Engineer: The target is ribose-5-phosphate isomerase B from Actinomycetes.

Target sequence: MKIAIGSDSSGHGLKDAVIAHLQESGHEVIDVGWDGAGEAEYSAHYAKQVAHLIRDEAADRGVLICGTGIGISISANKVRGIRAAVCSEPFTAKHTREHNGSQIIAFGAFVVAPEMAFAITDAFLGAEFKGGIYQERFEIIAGIEAEEARV

Starting binder sequence: QTYQERQAIAYKKFVEEYEEFSEKHASDDEEAQELLAKAKEALAALQEVKDSEDEAEWKAAEKEIDKAGRALEYYVENNYPFEIIYDSYDNN

Backbone model:
Amino acid sequence: MKIAIGSDSSGHGLKDAVIAHLQESGHEVIDVGWDGAGEAEYSAHYAKQVAHLIRDEAADRGVLICGTGIGISISANKVRGIRAAVCSEPFTAKHTREHNGSQIIAFGAFVVAPEMAFAITDAFLGAEFKGGIYQERFEIIAGIEAEEARV
Amino acid sequence: QTYQERQAIAYKKFVEEYEEFSEKHASDDEEAQELLAKAKEALAALQEVKDSEDEAEWKAAEKEIDKAGRALEYYVENNYPFEIIYDSYDNN
């Protein structure tokens, strides 16, 4: 699977650990930064790059990491058609993919240790949107986004 | 594969998953069993129209399985929240 990943400076160390884990699991990783050199951009910059890769079908799923995961997830959700969820344990990571069709998960380097980040990521990547009864729920959310784009 | 065929597969998987869940955790819960039976009935009706060119016929059947599925999901979530969590950590 192609996985786009990004972090701000706070998430950089955990991002490197998650990249290694994903590559050991046989995934292709597209790292949008921050690369650890020079001045980091704001987290929203990396969120937008990952979200665009997903929107443009250049990546299958995304992972975003900052101090808490919250700001970077909010930023990704501003890109049309993108669903990002903050997950601090594997139940919500599986659930958000299965029920909401989320394409991106986020978590915080201040909140989760590397082993938990691997568990969260594995649960998300091992899950698929269920469709069926969840399709209407998915479309209601898409409808809100479409309505707001017209204003 | 058409949209209707993909959705019919998804609805079938939903009913199968909730049947398995009910056998593990709710085999003696009469209301859970009744809701599951309604979902199975709505699934059977949906399967009969999955190849229909009449979009209104498909949508009517889909509305019924959505209704039955939501009722079952709501009941299970409110009455078996810990079992849902436990199963999420087991291979289902």

Analyst: Every structure and binding outcome here is a computational prediction, not a measurement.

Engineer: The first variant changes F to V at position 14, in binder helix 1, where the ring rests against target I133. True or false: this boosts predicted affinity.

Analyst: False; it stays about level, so the starting design remains the template, the best so far on which variants are built. The valine touches target I133 and Y134, and the hydrogen bond to Y134 passes from binder E73 to binder Y18. That rearrangement may offset the lost ring.

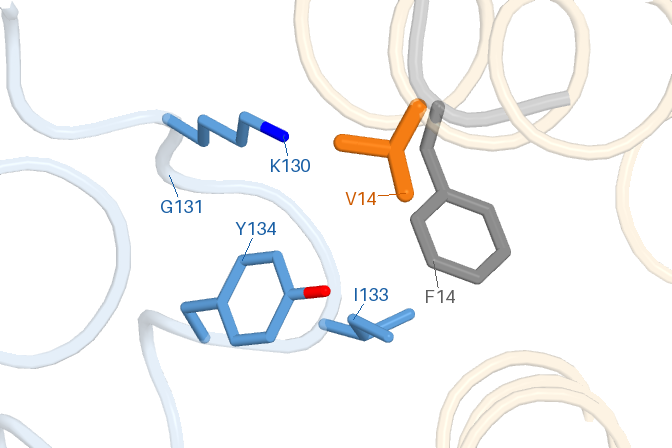
F to V at binder position 14, with the old side chain gray, the new one orange, and target K130, G131, I133 and Y134 blue. Dashes in these pictures mark polar contacts in a single prediction; the discussion ignores those that don't recur across predictions.

Engineer: Binder Y11, on the same helix, lies against target G132 and I133. What is the expected outcome of Y to T at position 11?

Analyst: Much diminished binding is predicted. No reliable bound arrangement emerges, so new contacts are unknown. Threonine is likely too short to cover the spot where the target's loop enters a helix.

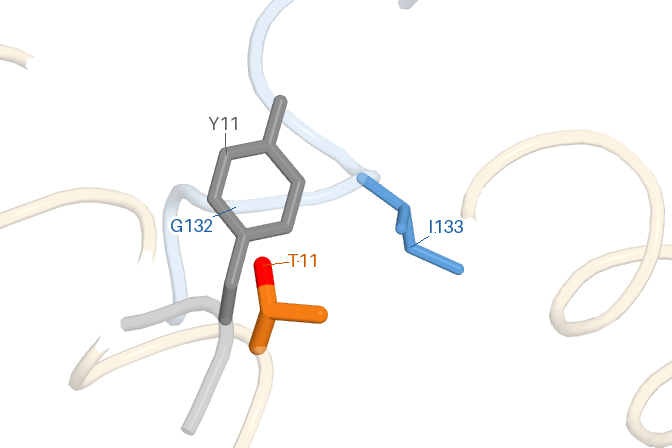
Y to T at binder position 11, with target G132 and I133.

Engineer: Next come G to P at position 69 and R to E at position 70, in helix 3, with S to D at position 88, in helix 4. Binder G69 grazes target I133, R70 forms a salt bridge with target E136, and S88 touches target F91. Is it correct that this variant outperforms the template?

Analyst: No; it is predicted to underperform badly, with no dependable placement on the target. Proline may disrupt the helix, glutamate may repel target E136, and aspartate may put a charge against an aromatic ring. Their effects can't be separated.

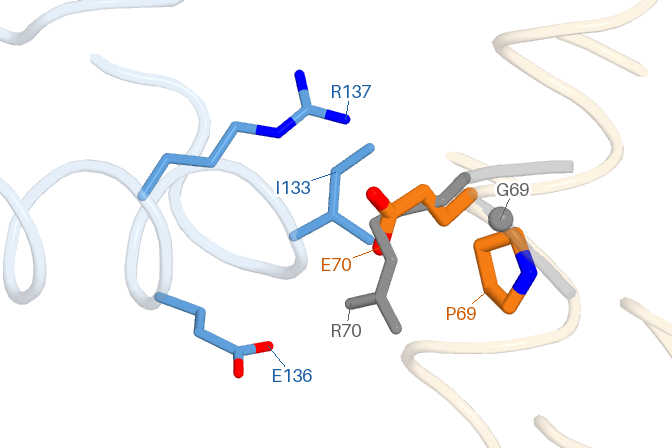
R to E at binder position 70 and G to P at position 69, with target I133, E136 and R137.

Engineer: Weaker or stronger: the binder with only S to F at position 88, replacing that serine beside target F91?

Analyst: Much stronger in the prediction, and this becomes the template. Binder F88 itself makes no consistent target contact. Instead, binder Y86 and Y89 take over from I84 and I85 against target F91. Binder D66 also gains contact with target E136, while binder E73 leaves target I133. The phenylalanine may act indirectly, resettling helix 4 so that aromatic rings meet the target's ring.

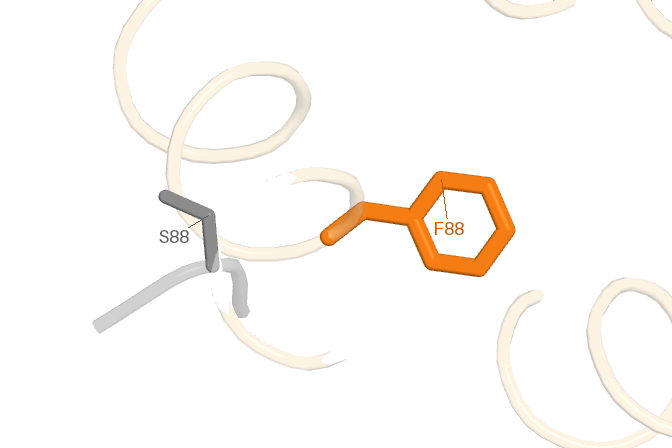
S to F at binder position 88, with the old binder laid onto the new pose and no target residue near enough to draw.

Engineer: Now take Q to Y at position 7, D to W at position 66 and D to E at position 90. Binder Q7, in helix 1, hydrogen-bonds to the target's G132 backbone and touches its Q135. Binder D66 meets the like-charged target E136, and binder D90 has a backbone hydrogen bond with target K94. True or false: computed affinity rises.

Analyst: False; predicted affinity falls sharply, and the binding mode is uncertain. Two bulky rings may crowd the target's stretch from G132 to E136, though no mutation is isolated.

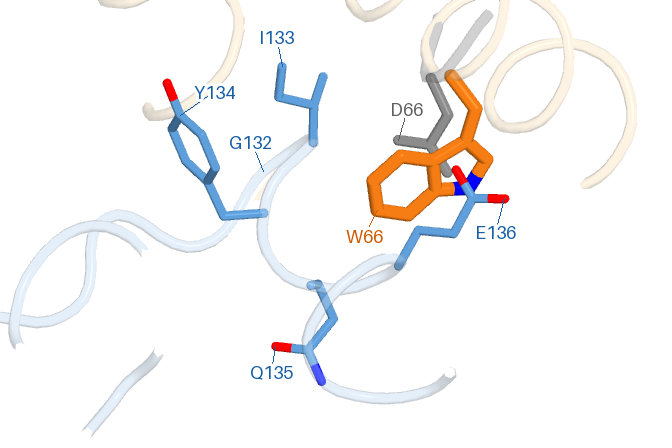
D to W at binder position 66, with target G132, I133, Y134, Q135 and E136.

Engineer: What is expected from Y to S at position 3, A to T at position 10 and G to L at position 69? Binder Y3 brushes target Q135 and E139, A10 sits against target G131, and G69 just reaches target I133.

Analyst: Predicted binding is far weaker, with no trustworthy complex to inspect. Small residues at binder positions 10 and 69 may allow a close approach that larger ones block, but losing the tyrosine could also matter.

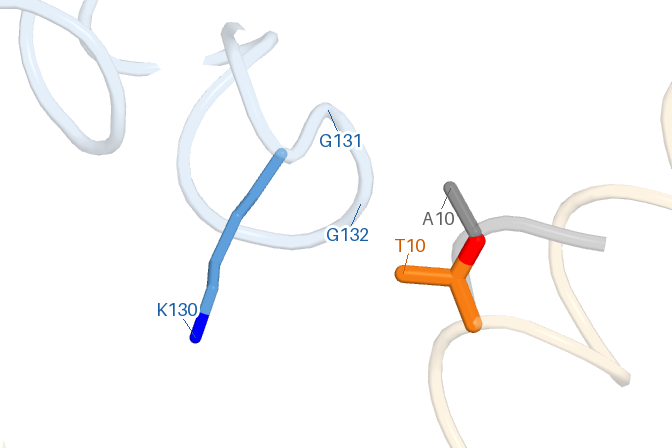
A to T at binder position 10, with target K130, G131 and G132.

Engineer: Is it correct that F to Y at position 14, adding a hydroxyl to the ring against target I133, outperforms the template?

Analyst: No; it is modelled to underperform by a wide margin. The tyrosine touches target I133 and Y134, but binder E73 loses both its hydrogen bond and its packing with Y134. Valine also cost that bond, but a replacement formed. None appears here, which may explain the difference.

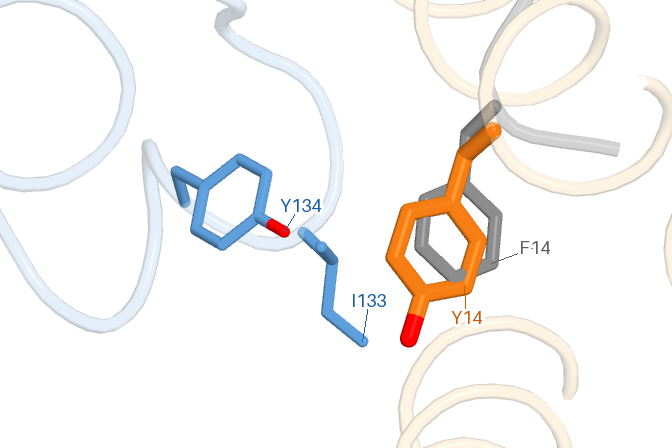
F to Y at binder position 14, with target I133 and Y134.

Engineer: Weaker or stronger: Q to S at position 7, replacing the glutamine that bonds to the target's G132 backbone and touches its Q135?

Analyst: Weaker, as computed. Serine only grazes target G132, and binder E73 loses its packing against target Y134. Serine can form hydrogen bonds too, but apparently lacks the reach.

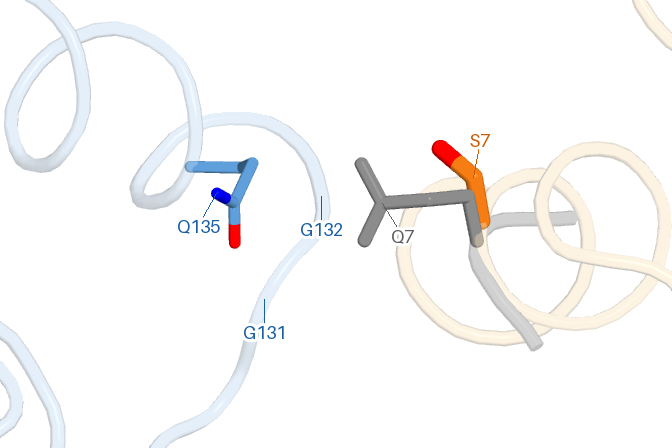
Q to S at binder position 7, with target G131, G132 and Q135.

Engineer: Consider Q to L at position 7, E to N at position 73 and D to Y at position 90. Binder Q7 and D90 have their bonds with target G132 and K94. Binder E73, in helix 3, touches and hydrogen-bonds to target Y134 and forms a salt bridge with target R137. True or false: these boost predicted affinity.

Analyst: False; expected affinity drops steeply, and the binder finds no convincing position. Leucine's side chain cannot hydrogen-bond and asparagine has no charge, so several polar links may fail together.

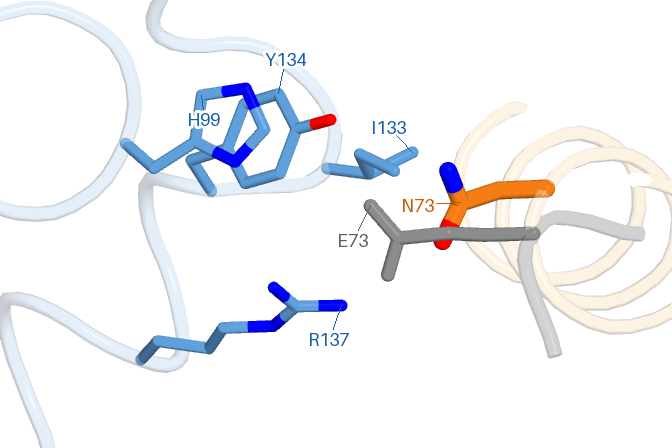
E to N at binder position 73, with target H99, I133, Y134 and R137.

Engineer: What is the expected outcome of A to G at position 10, F to Y at position 14 and D to L at position 66? The old residues touch target G131, I133 and E136, respectively.

Analyst: Greatly diminished binding is expected, with the geometry unresolved. The tyrosine is already costly alone and could be enough. Glycine may also loosen helix 1, and the leucine's effect is unknown.

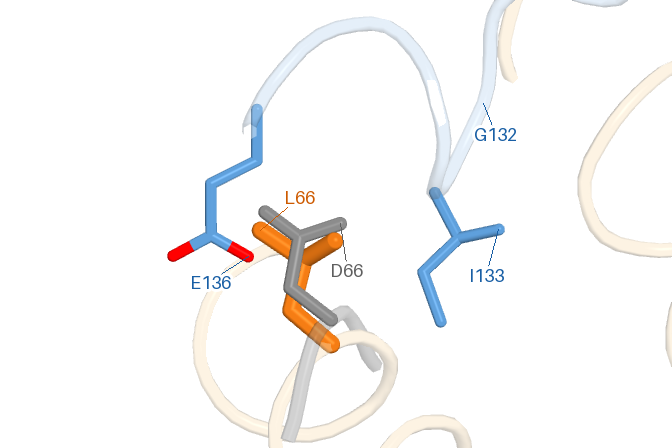
D to L at binder position 66, with target G132, I133 and E136.

Engineer: Another variant has Y to L at position 3, E to L at position 73 and Y to K at position 86. Binder Y3 skims target Q135 and E139, E73 holds target Y134 and R137, and Y86 meets target F91. Is it correct that this beats the template?

Analyst: No; predicted binding is far poorer. Binder L3 has no lasting contact. Binder L73 still touches target Y134, and binder K86 target F91, but binder A10 and D66 lose their packing against target G131 and E136. The missing hydrogen bond and salt bridge at position 73 are plausible causes, though not isolated ones.

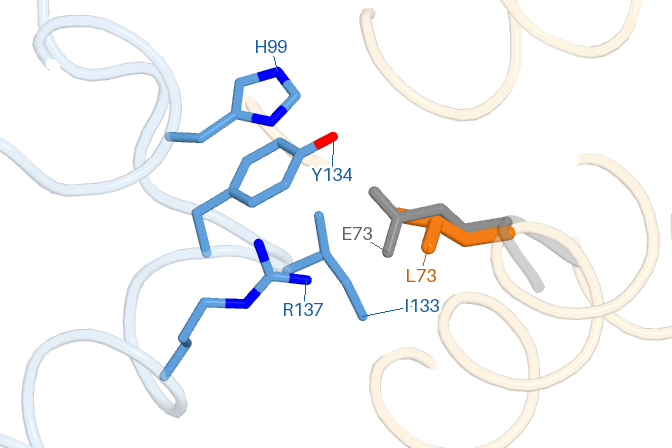
E to L at binder position 73, with target H99, I133, Y134 and R137.

Engineer: Weaker or stronger: A to L at position 10, where the methyl group nestles against target G131?

Analyst: Weaker in the model. Leucine only brushes target K130, G131 and G132, and binder Q7 loses contact with target Q135. The larger side chain probably holds helix 1 away from this glycine-rich loop.

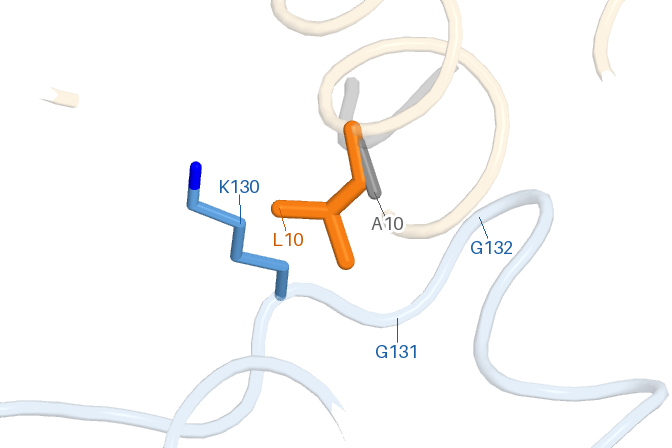
A to L at binder position 10, with target K130, G131 and G132.

Engineer: True or false: D to E at position 90 alone, at helix 4's backbone hydrogen bond with target K94, boosts predicted affinity.

Analyst: False; computed affinity stays about level, and the template keeps aspartate. Glutamate preserves the bond and the charge, so its extra length seems unimportant. This suggests that the earlier loss involving this mutation owes more to the changes at positions 7 and 66.

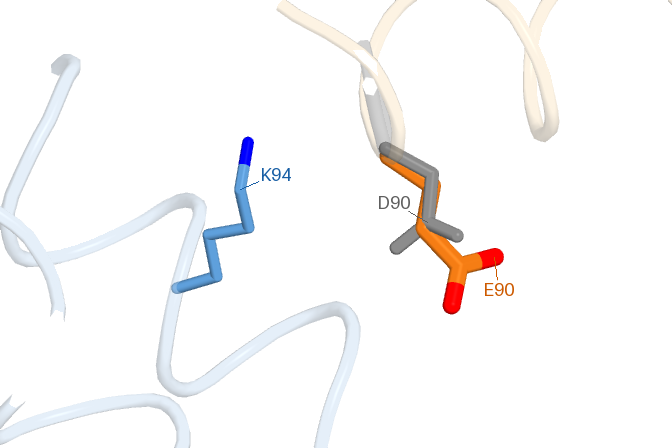
D to E at binder position 90, with target K94.

Engineer: What should we expect from A to G at position 10, Y to M at position 11 and D to N at position 66? Binder A10 touches target G131, Y11 covers target G132 and I133, and D66 adjoins target E136.

Analyst: The prediction is diminished binding. Binder G10 only grazes target K130 and G132, M11 keeps target G132 but not I133, and N66 still meets target E136. Binder E73 also loses its hold on target Y134. Thinner packing along helix 1 may outweigh any relief of charge repulsion.

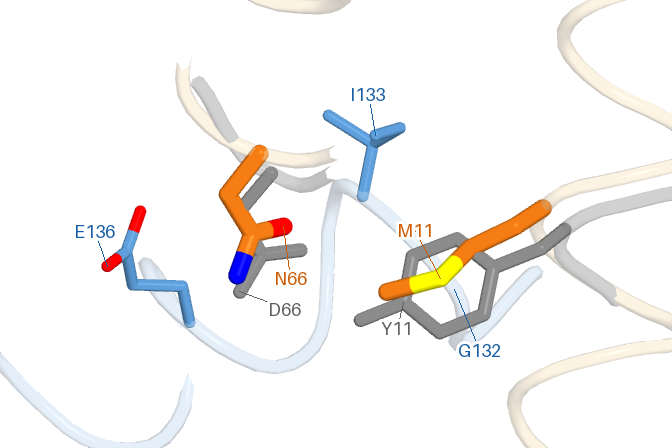
D to N at binder position 66 and Y to M at position 11, with target G132, I133 and E136.

Engineer: Now combine E to K at position 31, D to N at position 66 and R to N at position 70. Binder E31, in helix 2, has no regular target contact. Binder D66 presses its negative charge close to target E136, with which binder R70 forms a salt bridge. Is it correct that this outperforms the template?

Analyst: Yes; it is predicted to bind better and becomes the template, with all three mutations. Binder K31 stays out of the interface, N66 touches target E136 without the like charge, and N70 hydrogen-bonds to target E136 and R137. Neutral amides may suit these neighbouring opposite charges, though no single mutation can take the credit.

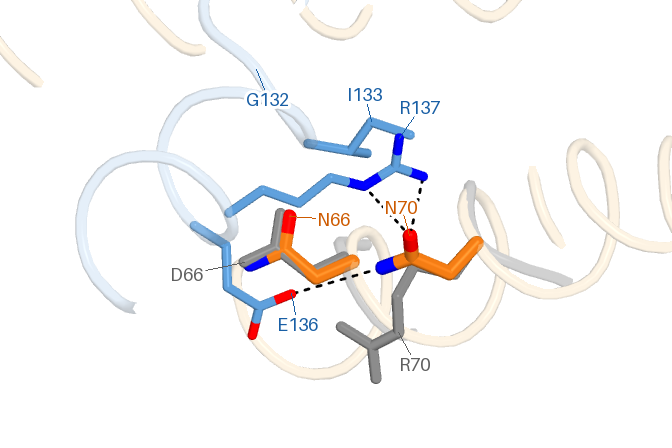
D to N at binder position 66 and R to N at position 70, with target G132, I133, E136 and R137.

Engineer: Weaker or stronger: E to Q at position 5, K to E at position 31 and N to R at position 70? Of the old residues, only N70 consistently engages the target, bonding to its E136 and R137.

Analyst: Weaker, by prediction. Binder R70 regains the salt bridge with target E136 but has no bond to R137, while binder Q5 and E31 make no stable contact. This hints that binder N70 contributes, although the other mutations could act through overall charge.

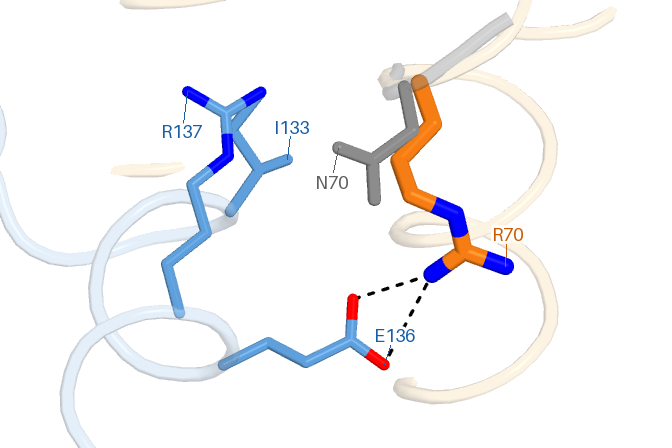
N to R at binder position 70, with target I133, E136 and R137.

Engineer: True or false: N to A at position 66, trimming the side chain that leans on target E136, boosts expected affinity.

Analyst: False; modelled affinity goes down greatly. Alanine scarcely reaches target I133 and E136. Binder Y11 gains a hydrogen bond to the target's G132 backbone, but binder E62 now lies against target E136. Lost packing and renewed repulsion between acids are the likely costs.

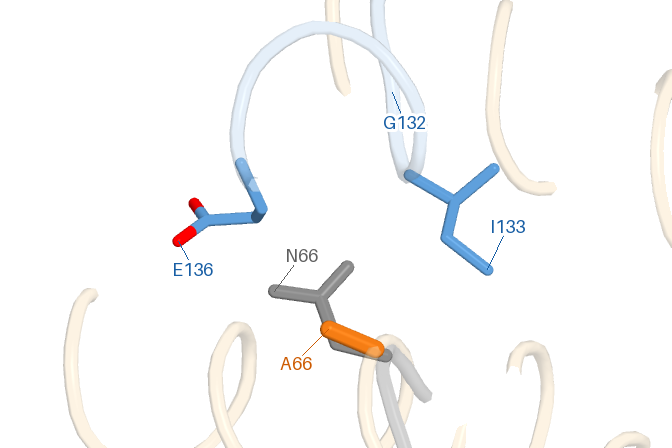
N to A at binder position 66, with target G132, I133 and E136.

Engineer: Binder Y89, in helix 4, touches target F91, H95 and H99 and has a backbone hydrogen bond with target K94. What is the expected outcome of Y to F at position 89?

Analyst: Binding is predicted to diminish. The phenylalanine merely brushes target K94. Binder F82 reaches target F91, and binder D90 gains a salt bridge with target K94 but nears the like-charged E98. Binder N92 loses its backbone hydrogen bond with target K130. The hydroxyl may help seat the ring by the histidines and so position the binder's tail.

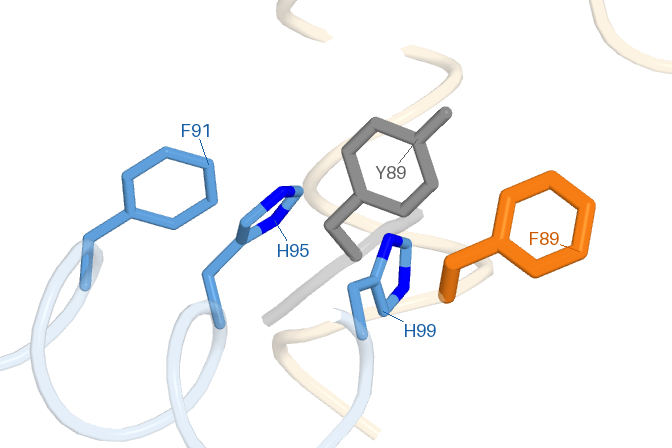
Y to F at binder position 89, with target F91, H95 and H99.

Engineer: Which design is best overall?

Analyst: The one with E to K at position 31, D to N at position 66, R to N at position 70 and S to F at position 88. It is predicted to bind far better than the start, with a confidently modelled interface.

Final sequence: QTYQERQAIAYKKFVEEYEEFSEKHASDDEKAQELLAKAKEALAALQEVKDSEDEAEWKAAEKEINKAGNALEYYVENNYPFEIIYDFYDNN

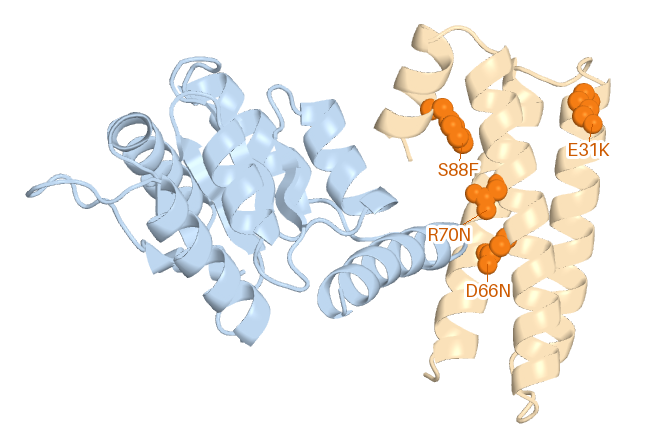
The whole final complex, with the target pale blue, the binder pale orange and side chains that differ from the start as orange spheres.

Engineer: What does this target want from a binder?

Analyst: The predictions favor a close fit to target K130 through Q135. On binder helix 1, that means a long hydrogen-bonding glutamine at 7, a small alanine at 10, a broad tyrosine at 11 and a nonpolar residue at 14, with E17 pairing with target K130.

On helix 3, they favor neutral amides at 66 and 70 beside target E136 and R137, and glutamate at 73 to link target Y134 and R137.

Around target F91, they favor aromatic residues: binder Y86 and Y89 in direct contact, with F88 apparently helping indirectly. Backbone hydrogen bonds tie this end to target K94 and K130, and either acid serves at binder position 90.

They disfavor shortening binder positions 7, 11 or 66, enlarging 10, adding a hydroxyl at 14 or removing the one at 89. Evidence from combined mutations also cautions against replacing binder G69 or E73, or placing an acid beside target E136.